# Tuning a minibinder against a ketosteroid isomerase-like protein

The target is a ketosteroid isomerase-like protein from Pseudomonadota, or possibly one domain of it. Its binding site spans a helix with both acidic and nonpolar side chains, neighbouring loops and strands, and the end of the chain. The binder is a helical miniprotein of 65 residues.

Target sequence: MSTENNKALVAEFFAHFKRKDVQKALDMMSDDATWWIGGKPELFPMCGLKSKAEMGAILNELVPGTEDGLAITPSGMIAEGNKVACEAESYGVLGNGRVYNNEYHFLVELRDGKITAVKEYLDTMHTADVLKG

Starting binder: SYEEFFARFDHLERVELLMFAIPLYRRFVERNGLPYSKESAERFYEEFGDELVRKVEEYRRSAAQ

Structure prediction before any mutation:
Amino acid sequence: MSTENNKALVAEFFAHFKRKDVQKALDMMSDDATWWIGGKPELFPMCGLKSKAEMGAILNELVPGTEDGLAITPSGMIAEGNKVACEAESYGVLGNGRVYNNEYHFLVELRDGKITAVKEYLDTMHTADVLKG
Amino acid sequence: SYEEFFARFDHLERVELLMFAIPLYRRFVERNGLPYSKESAERFYEEFGDELVRKVEEYRRSAAQ
């Protein structure tokens, strides 16, 4: 698997959220894939390690609930071995009318053309503020 | 049931509830020796759904200060 192919897979993965194609994004993840969200649990209880199924349930509520999808736009990628480091920004209008416009670093691991792990680093204060309604 | 519990909430409320539920559900499953299954999740929300809602509301109040 080339590093350029891995970058393309990550870009394709994020593009599905903009299109509201959550199942297509999940299909790019292996069955045992994990998704970790950074943060301190006492300050950001929504952080931590999630299974594919757990994160899938969250995404299936979040993404269709947006007005026009959740755009996750890469601003740069570095790849080595089976890993892609991706800087990105999100944009989505949530069901409460508020704009979710976060800034990210994602570390994505891939194997055999499937995503096996996502580590998501973001502005936790923005997430907490926007979700509280 | 799971579906009946979540029918009370909009999409954003469901996102928040699902995220808050994960560590509680894991603890419930582990303490009771249960598999990670739909039946276990239904039992969890049946027994602890109201407590989960109260925890989210409490978090919202502290975050608003």

In the starting design, the binder's second helix lies along the target helix bearing Glu54, Ile58 and Glu61, while its third helix reaches the target loop at Pro45. Each candidate makes swaps in the best binder so far, called the template, and is compared with it. All structures and outcomes here come from computed predictions, not measurements.

## 1. Val15→Met + Leu18→Gln

The binder's Val15 rests against target Glu61 and Leu62, and its Leu18 against target Ala57 and Ile58. These swaps probably leave it binding much less tightly. No reliable bound arrangement emerges. Methionine may be too long for the space, or polar glutamine may suit the nonpolar patch poorly. The starting design remains the template.

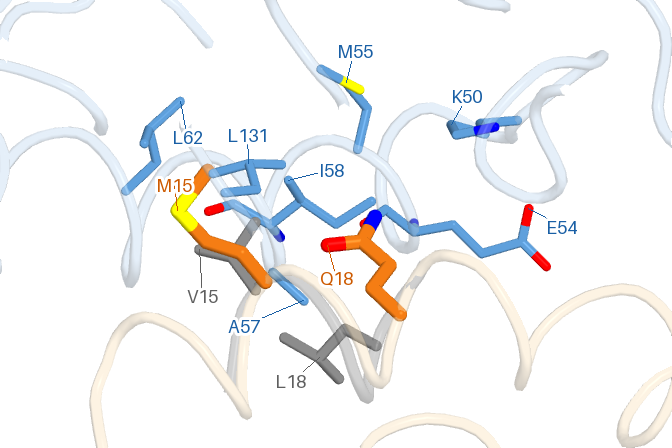
Val15→Met + Leu18→Gln, overlaid on the template's pose near target Ala57, Ile58 and Leu62, with old side chains gray, new ones orange and target residues blue. Each close-up shows one of several predicted models, with close polar atoms joined by dashes; the description keeps to bonds found in a majority of the models.

## 2. Glu42→Asn + Tyr59→Phe

The binder's Glu42 has no consistent contact with the target, while its Tyr59 leans on target Pro45. Judged against the template, the pair confers improved predicted binding.

Phe59 still meets Pro45 and Asn42 makes no lasting contact; elsewhere, the binder's Phe20 loses touch with target Met46. These contacts do not explain the gain. Dropping the tyrosine hydroxyl might suit a nonpolar spot, but removing the glutamate's charge could matter too. Both swaps enter the template.

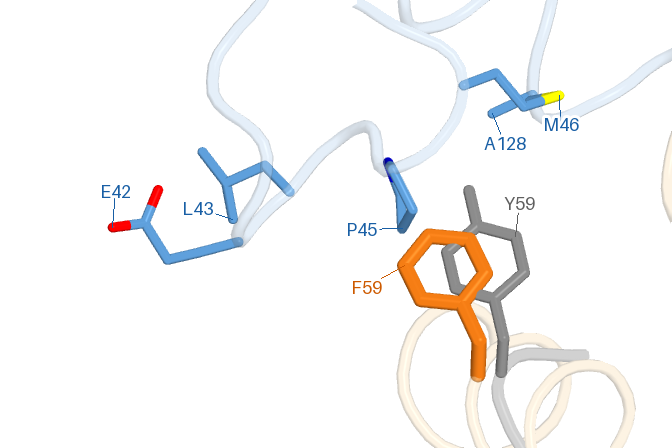
Tyr59→Phe beside target Leu43, Pro45, Met46 and Ala128.

## 3. Phe20→Tyr + Ile22→Ala

The binder's Phe20 touches target Pro45, and its Ile22 lies against target Lys50 and Glu54. Once these swaps are introduced, the design is expected to become a far weaker binder. It has no dependable docked position. Alanine may leave a gap where isoleucine covers the target's side chains, and the added hydroxyl may lack a partner. The template stays.

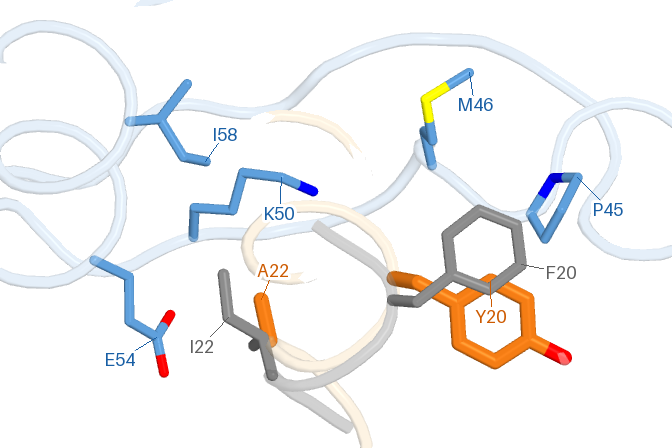
Phe20→Tyr + Ile22→Ala near target Pro45, Met46, Lys50 and Glu54.

## 4. Val15→His + Phe20→Glu

Here the binder gives up Val15, next to target Glu61 and Leu62, and Phe20, next to target Pro45. With these swaps, modelled binding weakens sharply, and the binder cannot be placed with confidence. Both put polar groups into nonpolar contacts, where shedding water is likely to be costly. Neither is kept.

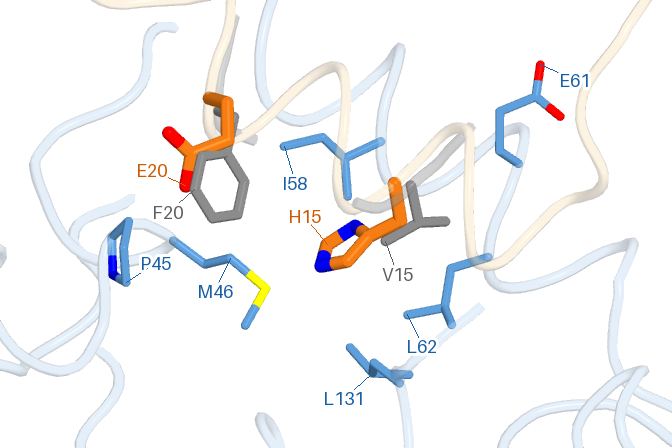
Val15→His + Phe20→Glu, overlaid on the template's pose near target Pro45, Glu61 and Leu62.

## 5. Ile22→Val + Arg60→Leu

The binder's Ile22 contacts target Lys50 and Glu54, whereas its Arg60 only grazes target Gly133. The swaps probably leave it binding far less tightly, with no convincing complex. Valine is just one carbon smaller than isoleucine, so the fit may be exacting, though losing the arginine could equally be responsible. The template is unchanged.

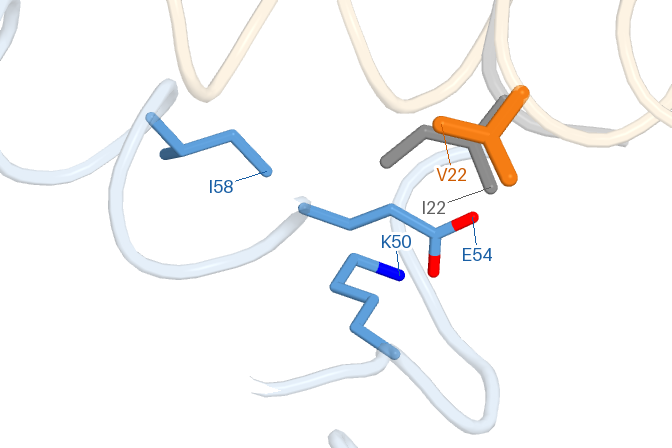
Ile22→Val, overlaid on the template's pose near target Lys50, Glu54 and Ile58.

## 6. Leu12→Gln + Glu16→Gln

The binder's Leu12 sits against target Asn96 and Leu131, and its Glu16 brushes target Lys132 and Gly133. Compared with the template, the pair confers better predicted binding.

Gln12 hydrogen-bonds to target Asn96 and to the backbone of target Val130 and Leu131. Gln16 also bonds to the Leu131 backbone. The binder's Met19 gains contact with target Pro45 and its Phe59 with target Ala128 and Lys132, while its Ile22 loses target Lys50. Unlike leucine or charged glutamate, glutamine can donate hydrogen bonds to backbone carbonyls, which may help hold the target's chain end. Both swaps are carried forward.

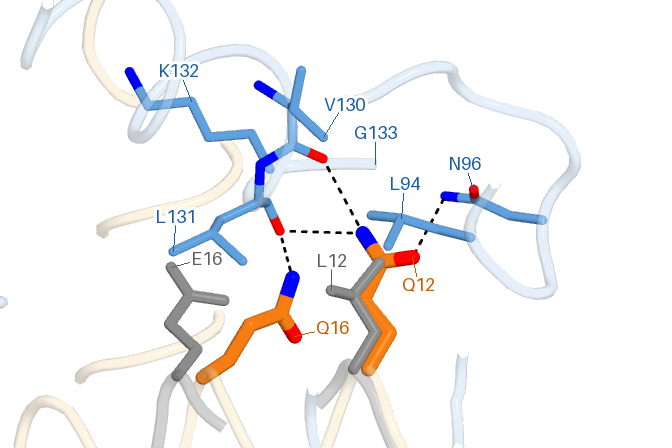
Leu12→Gln + Glu16→Gln beside target Asn96, Val130, Leu131 and Lys132.

## 7. Leu18→Phe + Met19→Phe

The binder's Leu18 covers target Ala57 and Ile58, and its Met19 covers target Pro45 and Met46. Once both become phenylalanine, the design is predicted to be a much weaker binder. No trustworthy pose is found. Rigid rings may be too bulky where more pliable side chains fit. The template is retained.

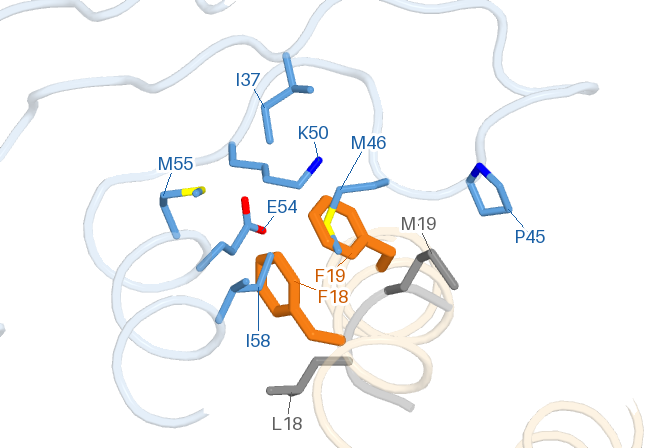
Leu18→Phe + Met19→Phe, overlaid on the template's pose near target Pro45, Met46 and Ile58.

## 8. Phe59→Ile + Ala63→Tyr

The binder's Phe59 now nestles among target Pro45, Ala128, Leu131 and Lys132, while its Ala63 scarcely reaches Lys132. With these swaps, computed binding weakens greatly.

Ile59 makes no consistent contact. Tyr63 touches target Ala128 and hydrogen-bonds to the backbone of target Leu43. Other contacts shift too: the binder's Gln12 and Arg26 lose their bonds to the backbone of target Leu131 and Leu49, respectively. Isoleucine seems unable to span the gap the ring fills, and the new contacts apparently do not compensate. Both swaps are dropped.

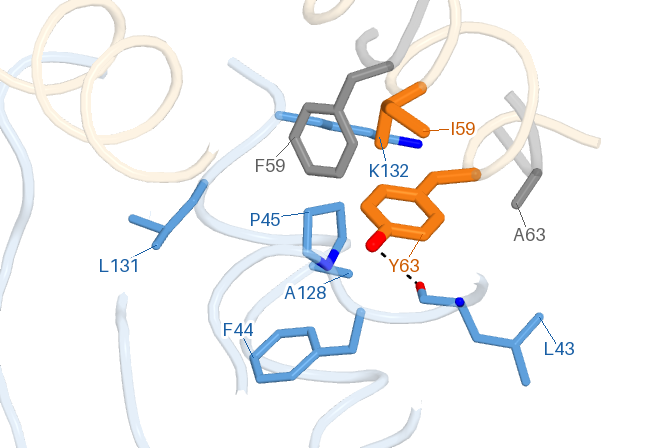
Phe59→Ile + Ala63→Tyr near target Leu43, Pro45, Ala128 and Lys132.

## 9. Ile22→Tyr + Phe59→Leu

In the template, Ile22 meets target Glu54 and Ile58, and Phe59 links target Pro45 to the chain end. These swaps probably leave the binder holding on much less tightly. Its placement becomes uncertain. Tyrosine may crowd the target helix, and leucine may lack the ring's reach. The template stands.

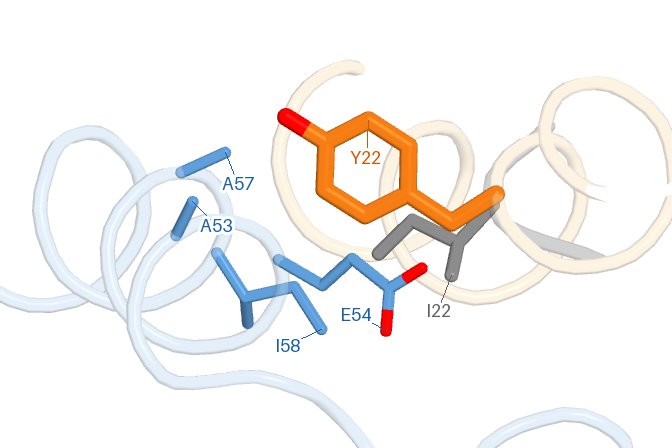
Ile22→Tyr, overlaid on the template's pose near target Glu54, Ala57 and Ile58.

## 10. His11→Lys + Val15→Leu

The binder's His11 hydrogen-bonds to target Glu61 and lies against target Pro64 and Gly65. Its Val15 touches target Glu61, Leu62 and Leu131. Judged against the template, the pair confers greatly diminished predicted binding, with no well-defined complex. Leucine is nonpolar but, like methionine and histidine, larger than valine, which suggests limited room. Lysine may also fit less neatly than histidine's ring. Neither swap is adopted.

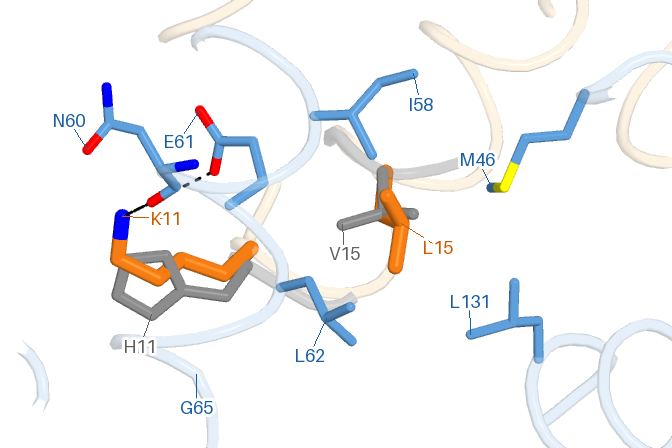
His11→Lys + Val15→Leu near target Glu61, Leu62, Gly65 and Leu131.

## 11. Phe20→Leu + Arg26→Lys

The binder's Phe20 contacts target Pro45. Its Arg26 forms a salt bridge with target Glu54 and a hydrogen bond to the backbone of target Leu49. Once the swaps are introduced, the design is expected to be a far weaker binder.

Yet Leu20 and Lys26 preserve these interactions, and the binder's Gln16 and Arg60 gain nonpolar contact with target Leu131 and Lys132, respectively. The contacts do not account for the loss, a reminder that keeping the same partners need not mean an equally good fit. The template stays.

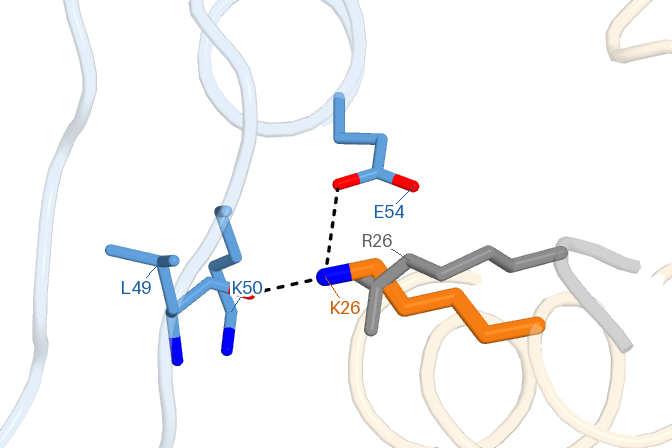
Arg26→Lys beside target Leu49, Lys50 and Glu54.

## 12. Val15→Leu + Arg26→Phe

The binder's Val15 sits among target Glu61, Leu62 and Leu131, and its Arg26 holds target Glu54 and the Leu49 backbone. With these swaps, predicted binding falls steeply, and no credible pose remains. Phenylalanine can form neither of arginine's polar links, and leucine may again be too large. The candidate is set aside.

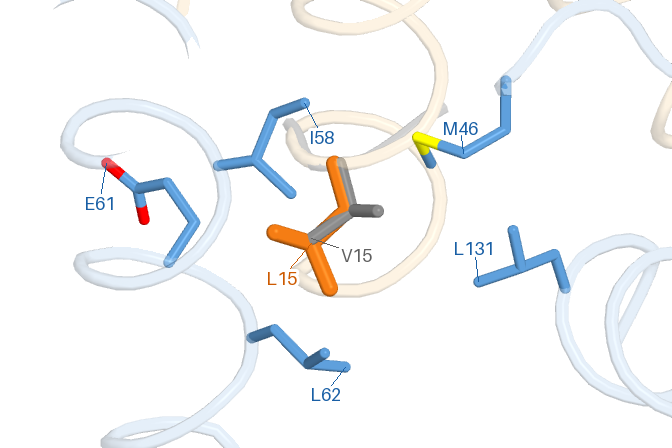
Val15→Leu, overlaid on the template's pose near target Glu61, Leu62 and Leu131.

## 13. His11→Arg + Arg14→Asn

Both original binder residues engage target Glu61, His11 through a hydrogen bond and Arg14 through a salt bridge. The swaps probably leave the design binding less tightly.

Arg11 takes over the salt bridge, bonds to the backbone of target Asn60 and still touches target Pro64 and Gly65. Asn14 merely rests against Glu61. Moving the positive charge seems a poor substitute for holding this glutamate from both positions. The template is unchanged.

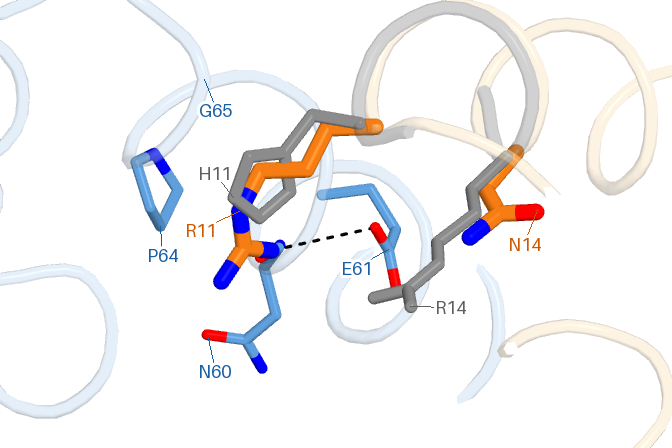
His11→Arg + Arg14→Asn beside target Asn60, Glu61, Pro64 and Gly65.

## 14. Gln12→Leu + Pro35→Glu

The binder's Gln12 hydrogen-bonds to target Asn96 and the backbone of target Val130 and Leu131. Its Pro35, in a loop, has no regular target contact. Relative to the template, the pair confers improved modelled binding.

The restored Leu12 trades those bonds for nonpolar contact with Asn96 and Leu131, and the binder's His11 gains a bond to the backbone of target Glu61. Glu35 makes no steady contact, though it could affect the loop's shape or the binder's charge. Gln12's bonds thus look dispensable, hinting that Gln16 contributes to the gain in candidate 6, although no candidate tests it alone. Both swaps enter the template.

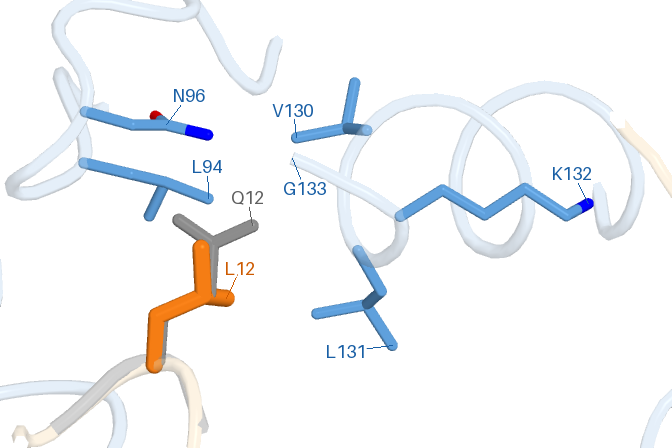
Gln12→Leu beside target Leu94, Asn96, Val130 and Leu131.

## 15. His11→Arg + Arg14→Phe

The binder's His11 now bonds to both the side chain and backbone of target Glu61, and its Arg14 supplies the salt bridge. Once these swaps are introduced, the design is predicted to be a much weaker binder, with no reliable placement. Since candidate 13 still docks with Arg11, a bulky nonpolar ring beside the glutamate is the likelier cause of the extra loss, although the templates differ. Neither swap is kept.

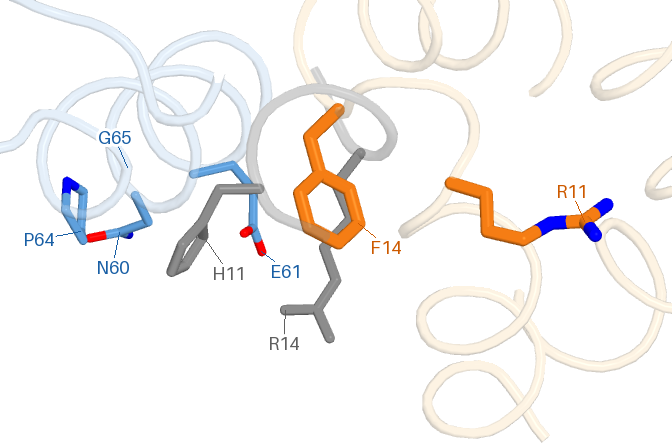
His11→Arg + Arg14→Phe, overlaid on the template's pose near target Glu61, Pro64 and Gly65.

## 16. Met19→Gln + Ile22→Met

The binder's Met19 lies on target Pro45 and Met46, and its Ile22 on target Glu54 and Ile58. With these swaps, computed binding weakens.

Both new residues keep those partners. Gln19 adds a hydrogen bond to the Met46 backbone, and the binder's Val15 gains contact with target Leu131. The bond may not repay the cost of burying an amide, or flexible methionine may fit less snugly than isoleucine. The template stays.

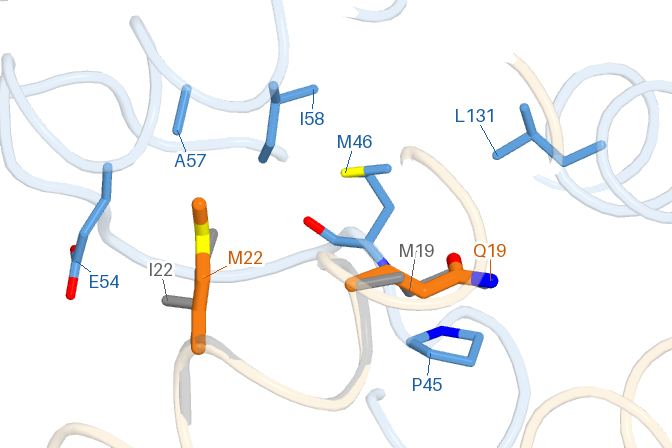
Met19→Gln + Ile22→Met near target Pro45, Met46, Glu54 and Ile58.

## What this target wants

The best design is candidate 14, which carries Glu16→Gln + Pro35→Glu + Glu42→Asn + Tyr59→Phe. It has a confidently modelled interface and is predicted to bind far better than the starting design.

Final binder: SYEEFFARFDHLERVQLLMFAIPLYRRFVERNGLEYSKESANRFYEEFGDELVRKVEEFRRSAAQ

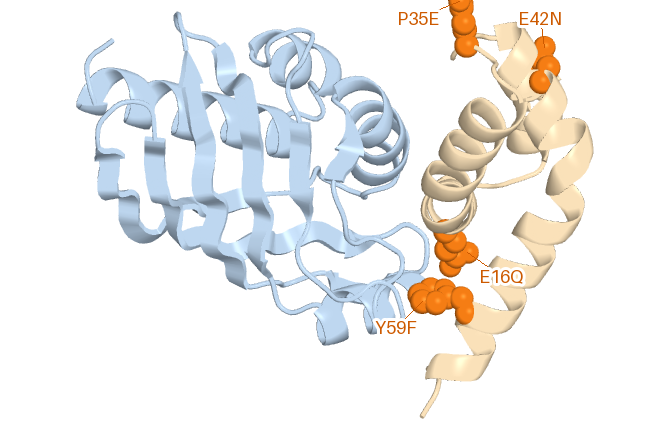
The final complex, with the target pale blue, the binder pale orange and side chains that differ from the start as orange spheres.

Because the swaps come in pairs, preferences at single positions are inferences. The predictions favor a closely fitted nonpolar centre on the binder's second helix: small Val15 against target Glu61 and Leu62, Leu18 and Ile22 around target Ile58, and Met19 and Phe20 at the target's Pro45 loop.

Around that centre, they favor polar partners on the binder: His11 and Arg14 for target Glu61, and Arg26 for target Glu54 and the Leu49 backbone. Near the target's chain end, they favor nonpolar Leu12 and a hydrogen-bond donor, Gln16, at target Leu131, with the ring of Phe59 reaching across to target Pro45. The binder's Glu35 and Asn42 accompany gains but have no clear interface role.

The predictions argue against enlarging binder position 15, resizing position 22, putting polar groups in the centre, replacing the ring at position 59 with an aliphatic side chain, or giving up either anchoring arginine. At this site, shape appears to matter as much as chemical class, and an added hydrogen bond does not guarantee better predicted binding.